Client: What is the target, and where does the binder sit on it?

Consultant: It is a bacterial protein annotated as having a predicted signal peptide. The site spans its largely hydrophobic N-terminal helices and the neighbouring strands and loops. All structures and binding outcomes here are computed, with nothing measured at the bench.

Client: Here is the target: MTHWRAIVRLLWASPCSAVGIVLAGVPLLAGGRARWSSGALEVTYRESEADCGRLARKLAFRGIVFGHVILAVTRSELLSIGPHERVHVRQYERWGPLFFFAYGASSIWQLLRGRSAYWDNHFEIEARARSAEACR

And this is the starting 92-residue minibinder: SEEELYKAIAERFMKLVKLADKTGSPLLELIVQVILVLFGMVLLAMLEEGESEKDLERFAKFIEEVAKETKSPLVRKMAEKVLEIYEEQKAQ

In silico complex, binder last:
């Protein structure tokens, strides 16, 4: 694969990645770590929940993705949710800056149908399905 | 040409770095830092995909030049952090 394909993927998602980069400042200034792995920048606050204060432990069950930036509170959490979050990276590569609007529209659509904004969001359904395929 | 495109991008970014230095604008400094990290992400992606050492070194040297030329401590620290991550992962 030529480096131009990597550059185009990163550039297309770069407005979303920029949001992730700004937000990554918080954990990194608090002594966190950043690592590039499998096509994404992984940013974590601590290694495990045992190394976290009370508020950070409450947040540790959630990861979030902005473009090619994966934010997680702990490294141990990131290892368990990694396949799911990488589906979101691929969604950002496909949709680029439009992903924020597409995700929002899906959540609004499901709310209008009396369903969950998160669990029934089409992008979350895809992430669960594709990460389950990786486990089979 | 690819060489001309690289030089044009590098020259324009260096002008932005110097503009941030001249104005002292916190917004311009933030923009420079974000763009530096994006360049670092490209460099790390190239490393992961096994791009040539010449291309990797040229890209990394540009980031080093920004660290040397900038008068902003924050921009310098960000450039140095990007290079630290790159060197750490190159050694693996």

Each candidate is built on the incumbent, the best design so far, and compared with it. Which way does L44Q with E48D and E49D shift affinity?

Consultant: Sharply downward, by prediction, with no reliable pose. All three sit on binder helix 2. Leu44 packs against target Trp36, Glu48 hydrogen-bonds to that tryptophan and the nearby backbone, and Glu49 pairs with target Arg9. The shorter aspartates may fall short of their partners, but no single edit can be blamed.

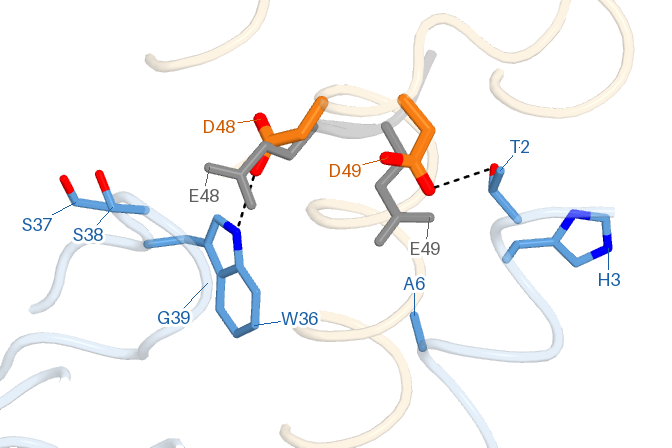
E48D and E49D near target His3, Trp36 and Ser38, with old side chains gray, new ones orange and target residues blue. The close-ups each come from a single predicted structure, whose polar contacts are dashed; the discussion ignores those that don't recur across predictions.

Client: Can I order V37Y without worrying about losing binding?

Consultant: No, predicted binding falls steeply. Val37 on helix 2 rests against target Ile21, and the tyrosine version finds no convincing placement. Its ring is probably too bulky there.

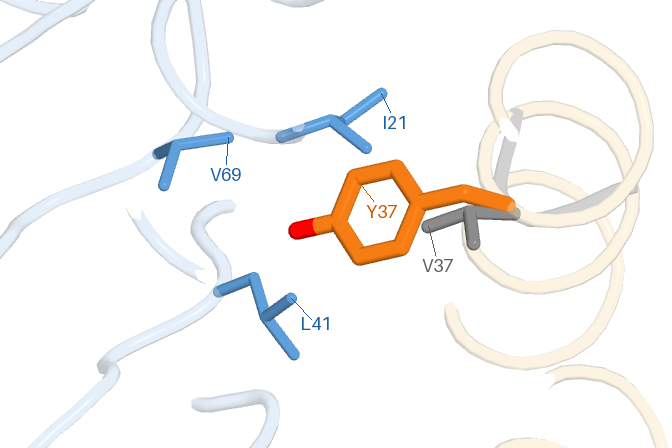
V37Y with target Ile21, Leu41 and Val69.

Client: Could V34F together with V37Y give a tighter hold?

Consultant: No, the modelled hold is far looser, and the pose uncertain. Val34, a turn before Val37, meets target Ala18 and Ile21. Since V37Y fails alone, this says little about phenylalanine.

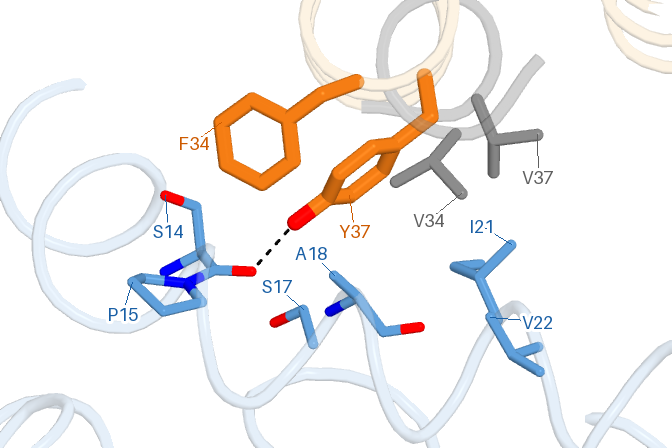
V34F and V37Y near target Ala18, Ile21 and Val22.

Client: Does the set M46H, E49V and Q89I favour or disfavour binding?

Consultant: It strongly disfavours predicted binding, leaving no dependable pose. On helix 2, Met46 only grazes target His3, while Glu49 has its salt bridge to Arg9. Gln89 on helix 4 hydrogen-bonds to the backbone of target Trp36, which an isoleucine side chain cannot do. Any of these edits could contribute.

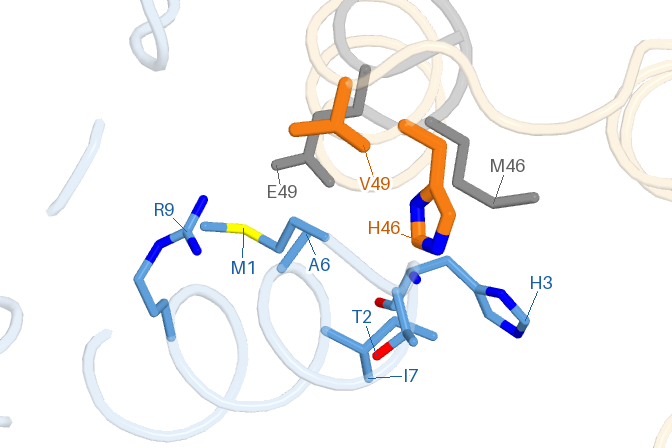
E49V and M46H laid onto the earlier design's pose, near target His3 and Arg9.

Client: Where does affinity go with E2D and L44E?

Consultant: It is expected to drop a long way, and the binder's position becomes unclear. Glu2 on helix 1 hydrogen-bonds to target His3, which aspartate may not reach. L44E puts a charge where leucine covers target Trp36, another plausible cost.

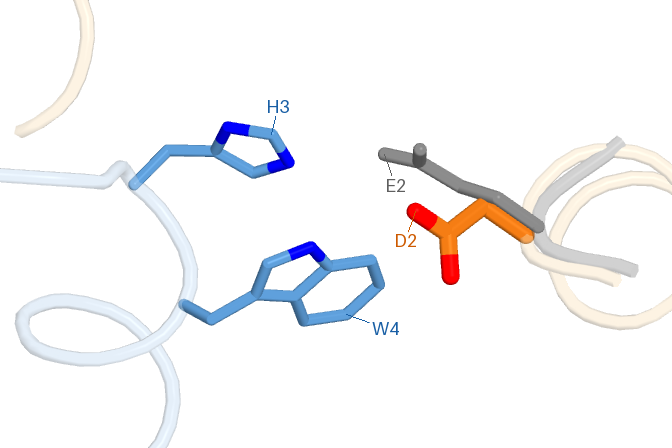
E2D laid onto the earlier design's pose, beside target His3 and Trp4.

Client: Is L38H safe to order?

Consultant: Yes, binding is predicted to improve, and this becomes the incumbent. Leu38 on helix 2 packs against target Ser14 and Ile21. Histidine keeps both, adds Ser17 and Ala18, and hydrogen-bonds to the Ser14 backbone. A flat ring with polar nitrogens seems to suit this partly polar patch.

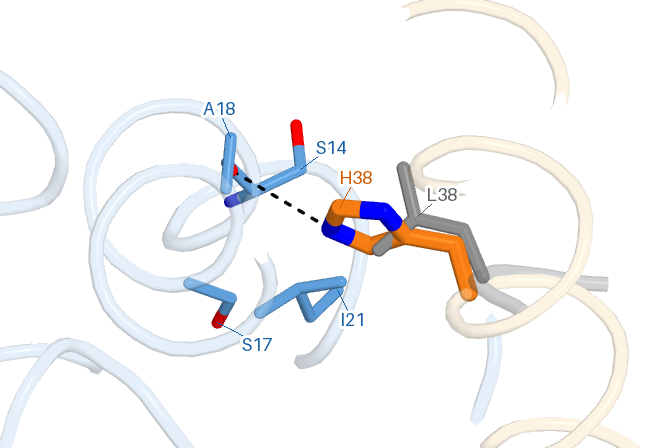
L38H with target Ser14, Ser17, Ala18 and Ile21.

Client: Could R12H, L44N and E49L tighten the hold?

Consultant: Yes, the computed hold is tighter, so all three carry forward. Position 12 on helix 1 has no lasting target contact either way. Asn44 lies against target Trp36 as leucine does, and Leu49 trades the Arg9 salt bridge for packing on target His3. Binder Met41 gains contacts, while His38 loses some, including its hydrogen bond. The credit belongs to the set.

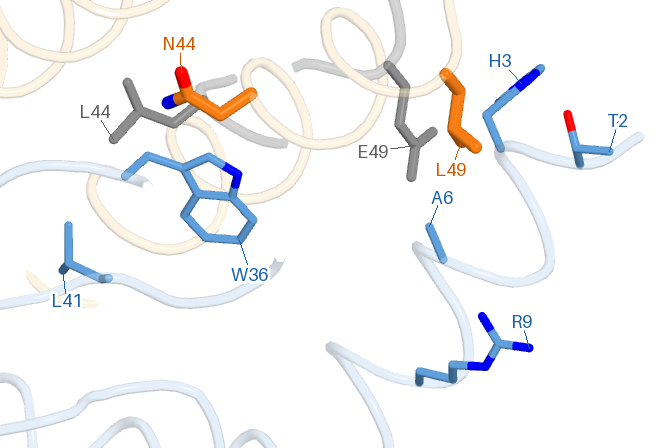
E49L and L44N near target His3, Arg9 and Trp36.

Client: How does Q33M bear on binding?

Consultant: It neither helps nor hurts in the prediction, so the incumbent stays. Gln33 on helix 2 has no steady partner, and methionine merely brushes target Leu29, probably too lightly to matter.

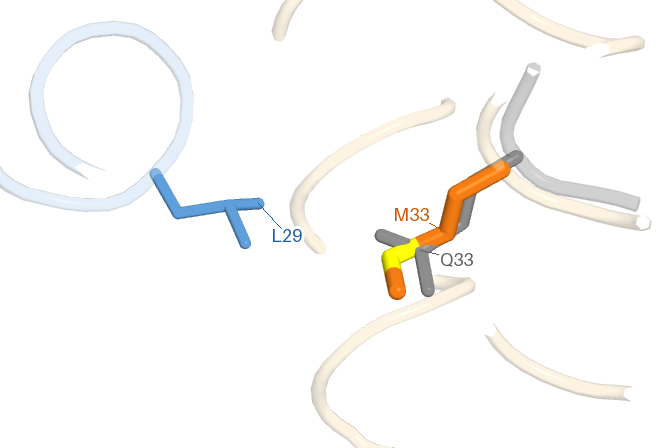
Q33M beside target Leu29.

Client: Which way does N44L move affinity?

Consultant: Neither way; predicted affinity is about unchanged, and Asn44 stays. Both side chains pack against target Trp36. This suggests that asparagine itself is not the source of the earlier gain.

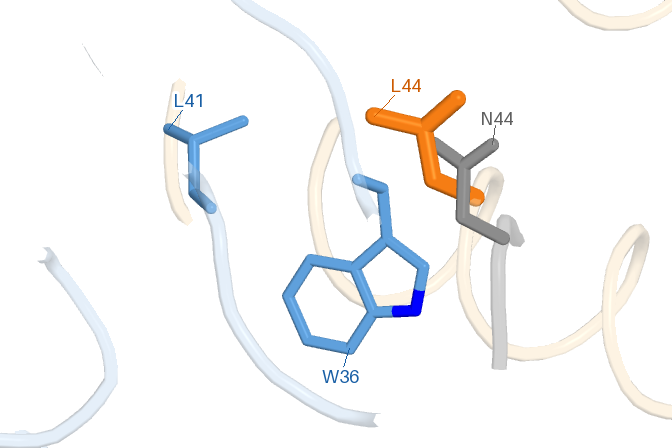
N44L with target Trp36 and Leu41.

Client: Can I order H38K without risking binding?

Consultant: No, binding is expected to fall heavily, with no trustworthy pose. The incumbent's His38 sits against target Ser14. Leucine and histidine both dock there, so lysine's long, charged side chain is probably a poor match for this uncharged patch.

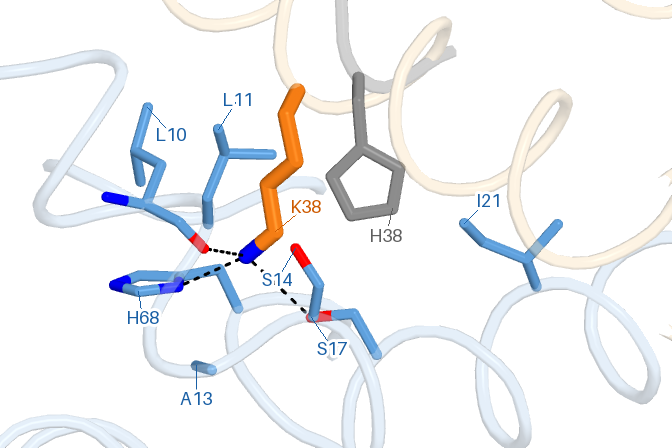
H38K near target Leu10, Ser14, Ser17 and Ile21.

Client: Might V42A with N44L strengthen the grip?

Consultant: No, the modelled grip stays similar, and neither is kept. Val42 on helix 2 packs against target Ile7 and Leu10, whereas alanine hardly reaches Leu10. Leu44 still covers Trp36. Valine's packing appears dispensable here.

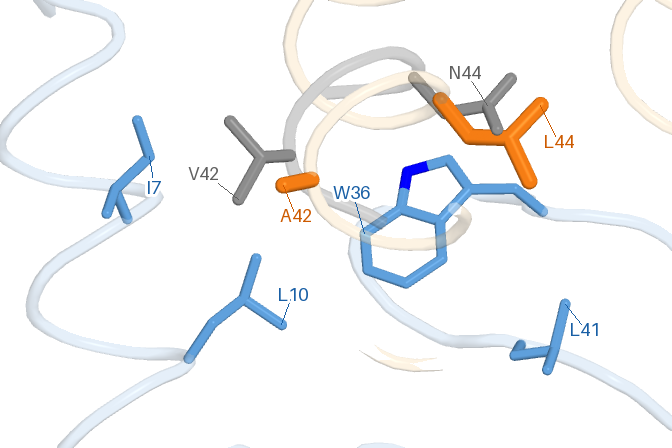
V42A and N44L with target Ile7, Leu10 and Trp36.

Client: Do E2I and A45L favour binding or work against it?

Consultant: Neither, as predicted, so the incumbent stands. Ile2 keeps glutamate's packing on target Trp4 but loses the hydrogen bond to His3. On helix 2, Ala45 skims target Ala6 and Trp36, while leucine packs against both, plus Ile7 and Leu10. Other binder contacts slip, including Val42 on Ile7, so gains and losses may cancel.

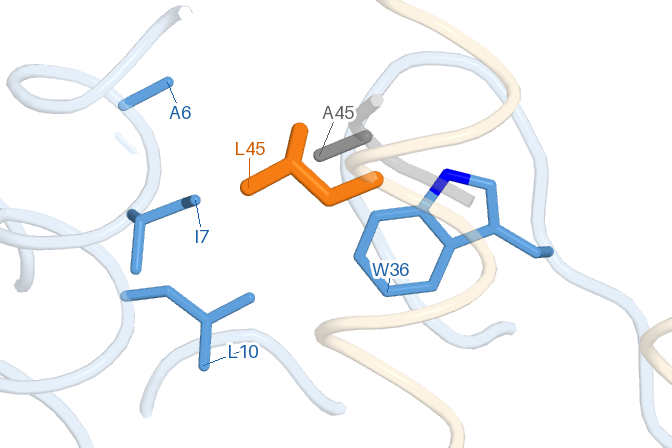
A45L among target Ala6, Ile7, Leu10 and Trp36.

Client: What direction do you expect for E2V, V37Y and M41Y?

Consultant: Steeply down in predicted affinity, without a settled pose. Met41 on helix 2 nestles among target Leu10, Ile21, Trp36, Leu41 and His68, where a rigid ring might not fit. Valine cannot make Glu2's hydrogen bond either. But V37Y could account for the whole loss.

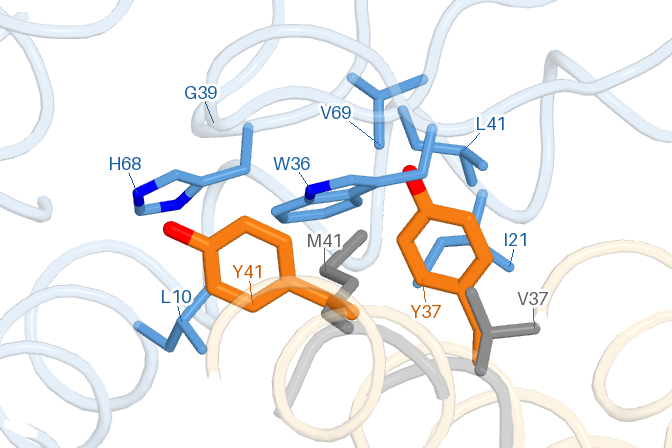
M41Y and V37Y laid onto the earlier design's pose, near target Ile21, Trp36 and His68.

Client: Could I order E2I, L5F and L49I without losing binding?

Consultant: No, predicted binding drops. Ile2 again gives up the bond to target His3. Phe5 on helix 1 packs against target Trp4, which Leu5 scarcely meets, and Ile49 adds target Thr2 to its His3 contact. Binder Met41 loses target His68, but the contacts don't clearly explain the decline.

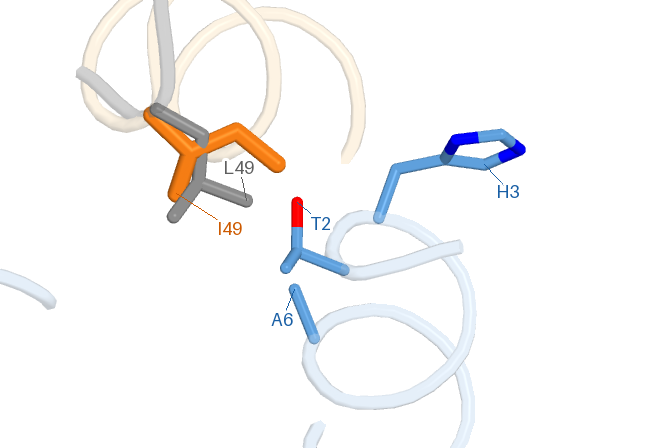
L49I with target Thr2, His3 and Ala6.

Client: Would E51I hold the target more tightly?

Consultant: No, the computed hold is much the same, so it is not adopted. Glu51, in the loop after helix 2, packs on target His3 and hydrogen-bonds to it. Isoleucine keeps just the packing, suggesting that the bond is expendable.

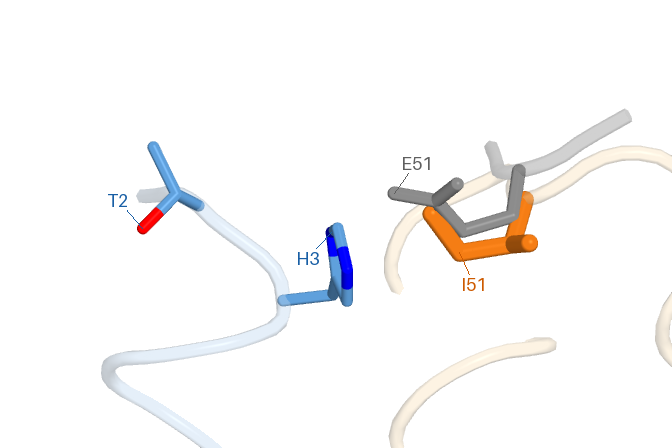
E51I beside target Thr2 and His3.

Client: What do H38L, N44L and L49E do for binding?

Consultant: They strongly disfavour it in the model. All restore starting residues. Leu38 packs on target Ser14 and Ile21, Leu44 stays on Trp36, and Glu49 gives up the His3 packing while only grazing Thr2 and Arg9. Binder Met41 also loses target Leu10. N44L alone is neutral, so the loss probably lies with position 38, 49 or both.

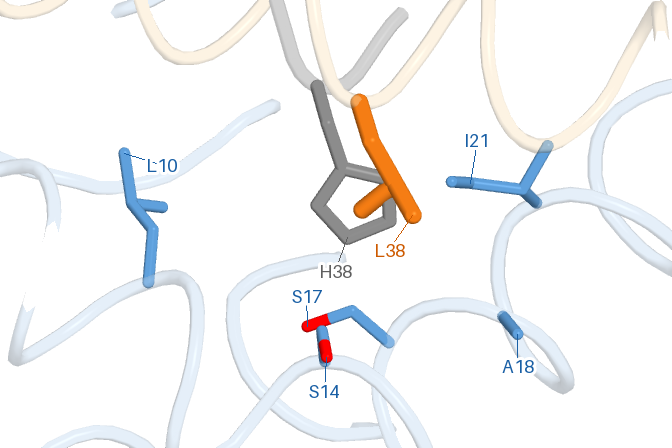
H38L with target Leu10, Ser14 and Ile21.

Client: How does N44D shift affinity?

Consultant: Far downward, by prediction, with no credible pose. Asn44 lies against target Trp36, and aspartate is nearly the same shape. With leucine also accepted, the likely problem is a negative charge shielded from water by the ring.

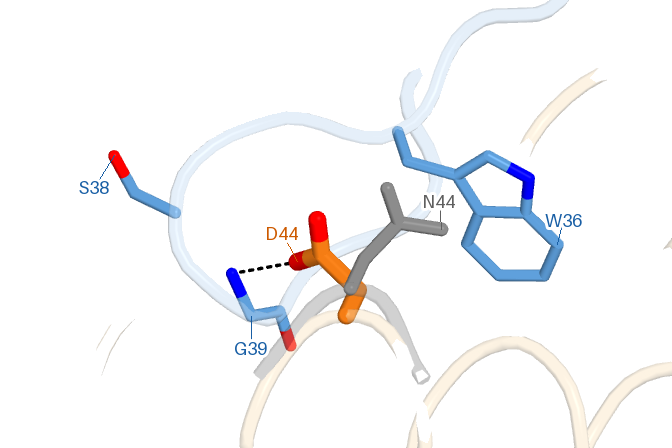
N44D near target Trp36, Ser38 and Gly39.

Client: Can I order E51V with K81Y and keep binding?

Consultant: Yes, binding is predicted to improve, and both edits are kept. Val51 retains the packing on target His3 without the hydrogen bond. Lys81 on helix 4 has no steady contact, whereas tyrosine packs on target Ala34 and hydrogen-bonds to its backbone. Binder His38 also regains its bond to Ser14. With E51I neutral, tyrosine is the likelier contributor, though it is never tried alone.

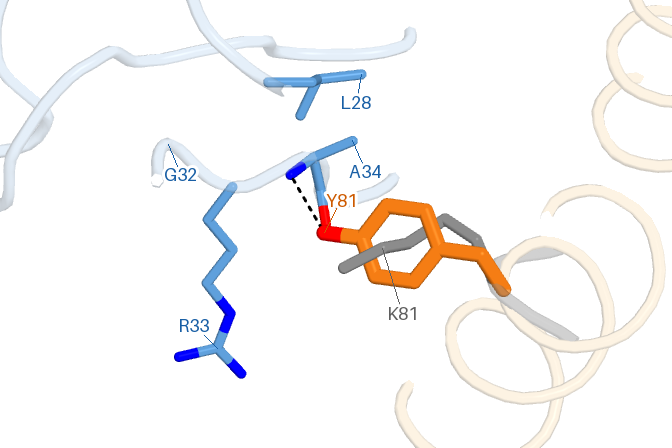
K81Y near target Leu28, Gly32, Arg33 and Ala34.

Client: Which design is best overall?

Consultant: That one, carrying R12H, L38H, L44N, E49L, E51V and K81Y. Its modelled interface is confident, and its predicted binding is far better than the starting design's.

Its sequence is: SEEELYKAIAEHFMKLVKLADKTGSPLLELIVQVILVHFGMVLNAMLELGVSEKDLERFAKFIEEVAKETKSPLVRKMAEYVLEIYEEQKAQ

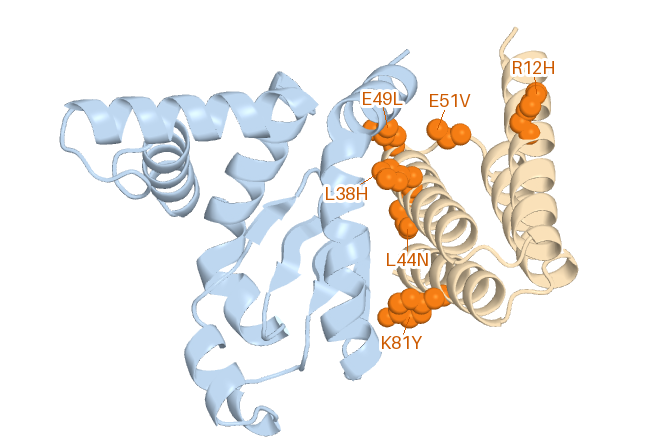
The final complex, with the target pale blue, the binder pale orange and side chains that differ from the start as orange spheres.

Client: So what does this target want from a binder?

Consultant: The predictions favour a mostly hydrophobic face on helix 2: compact Val34 and Val37 against target Ile21, and flexible Met41 among target Leu10, Ile21, Trp36 and Leu41. At binder position 38 they prefer histidine, which can both pack and bond to the target's Ser14 backbone. Target Trp36 takes an uncharged neighbour at 44, leucine or asparagine, and a hydrogen bond from binder Glu48.

Around the edges, the best design sets hydrophobic Leu49 and Val51 against target His3 and Glu2 against target Trp4. Its helix 4 brings Tyr81 and Ile85 to target Ala34, and Glu88 to Arg33. Those choices are less certain, since none is shown to help on its own.

The predictions argue against tyrosine at 37, lysine at 38 and aspartate at 44. Extra hydrophobic bulk at 5, 33 or 45 brings no predicted gain in these candidates, even where it adds contacts.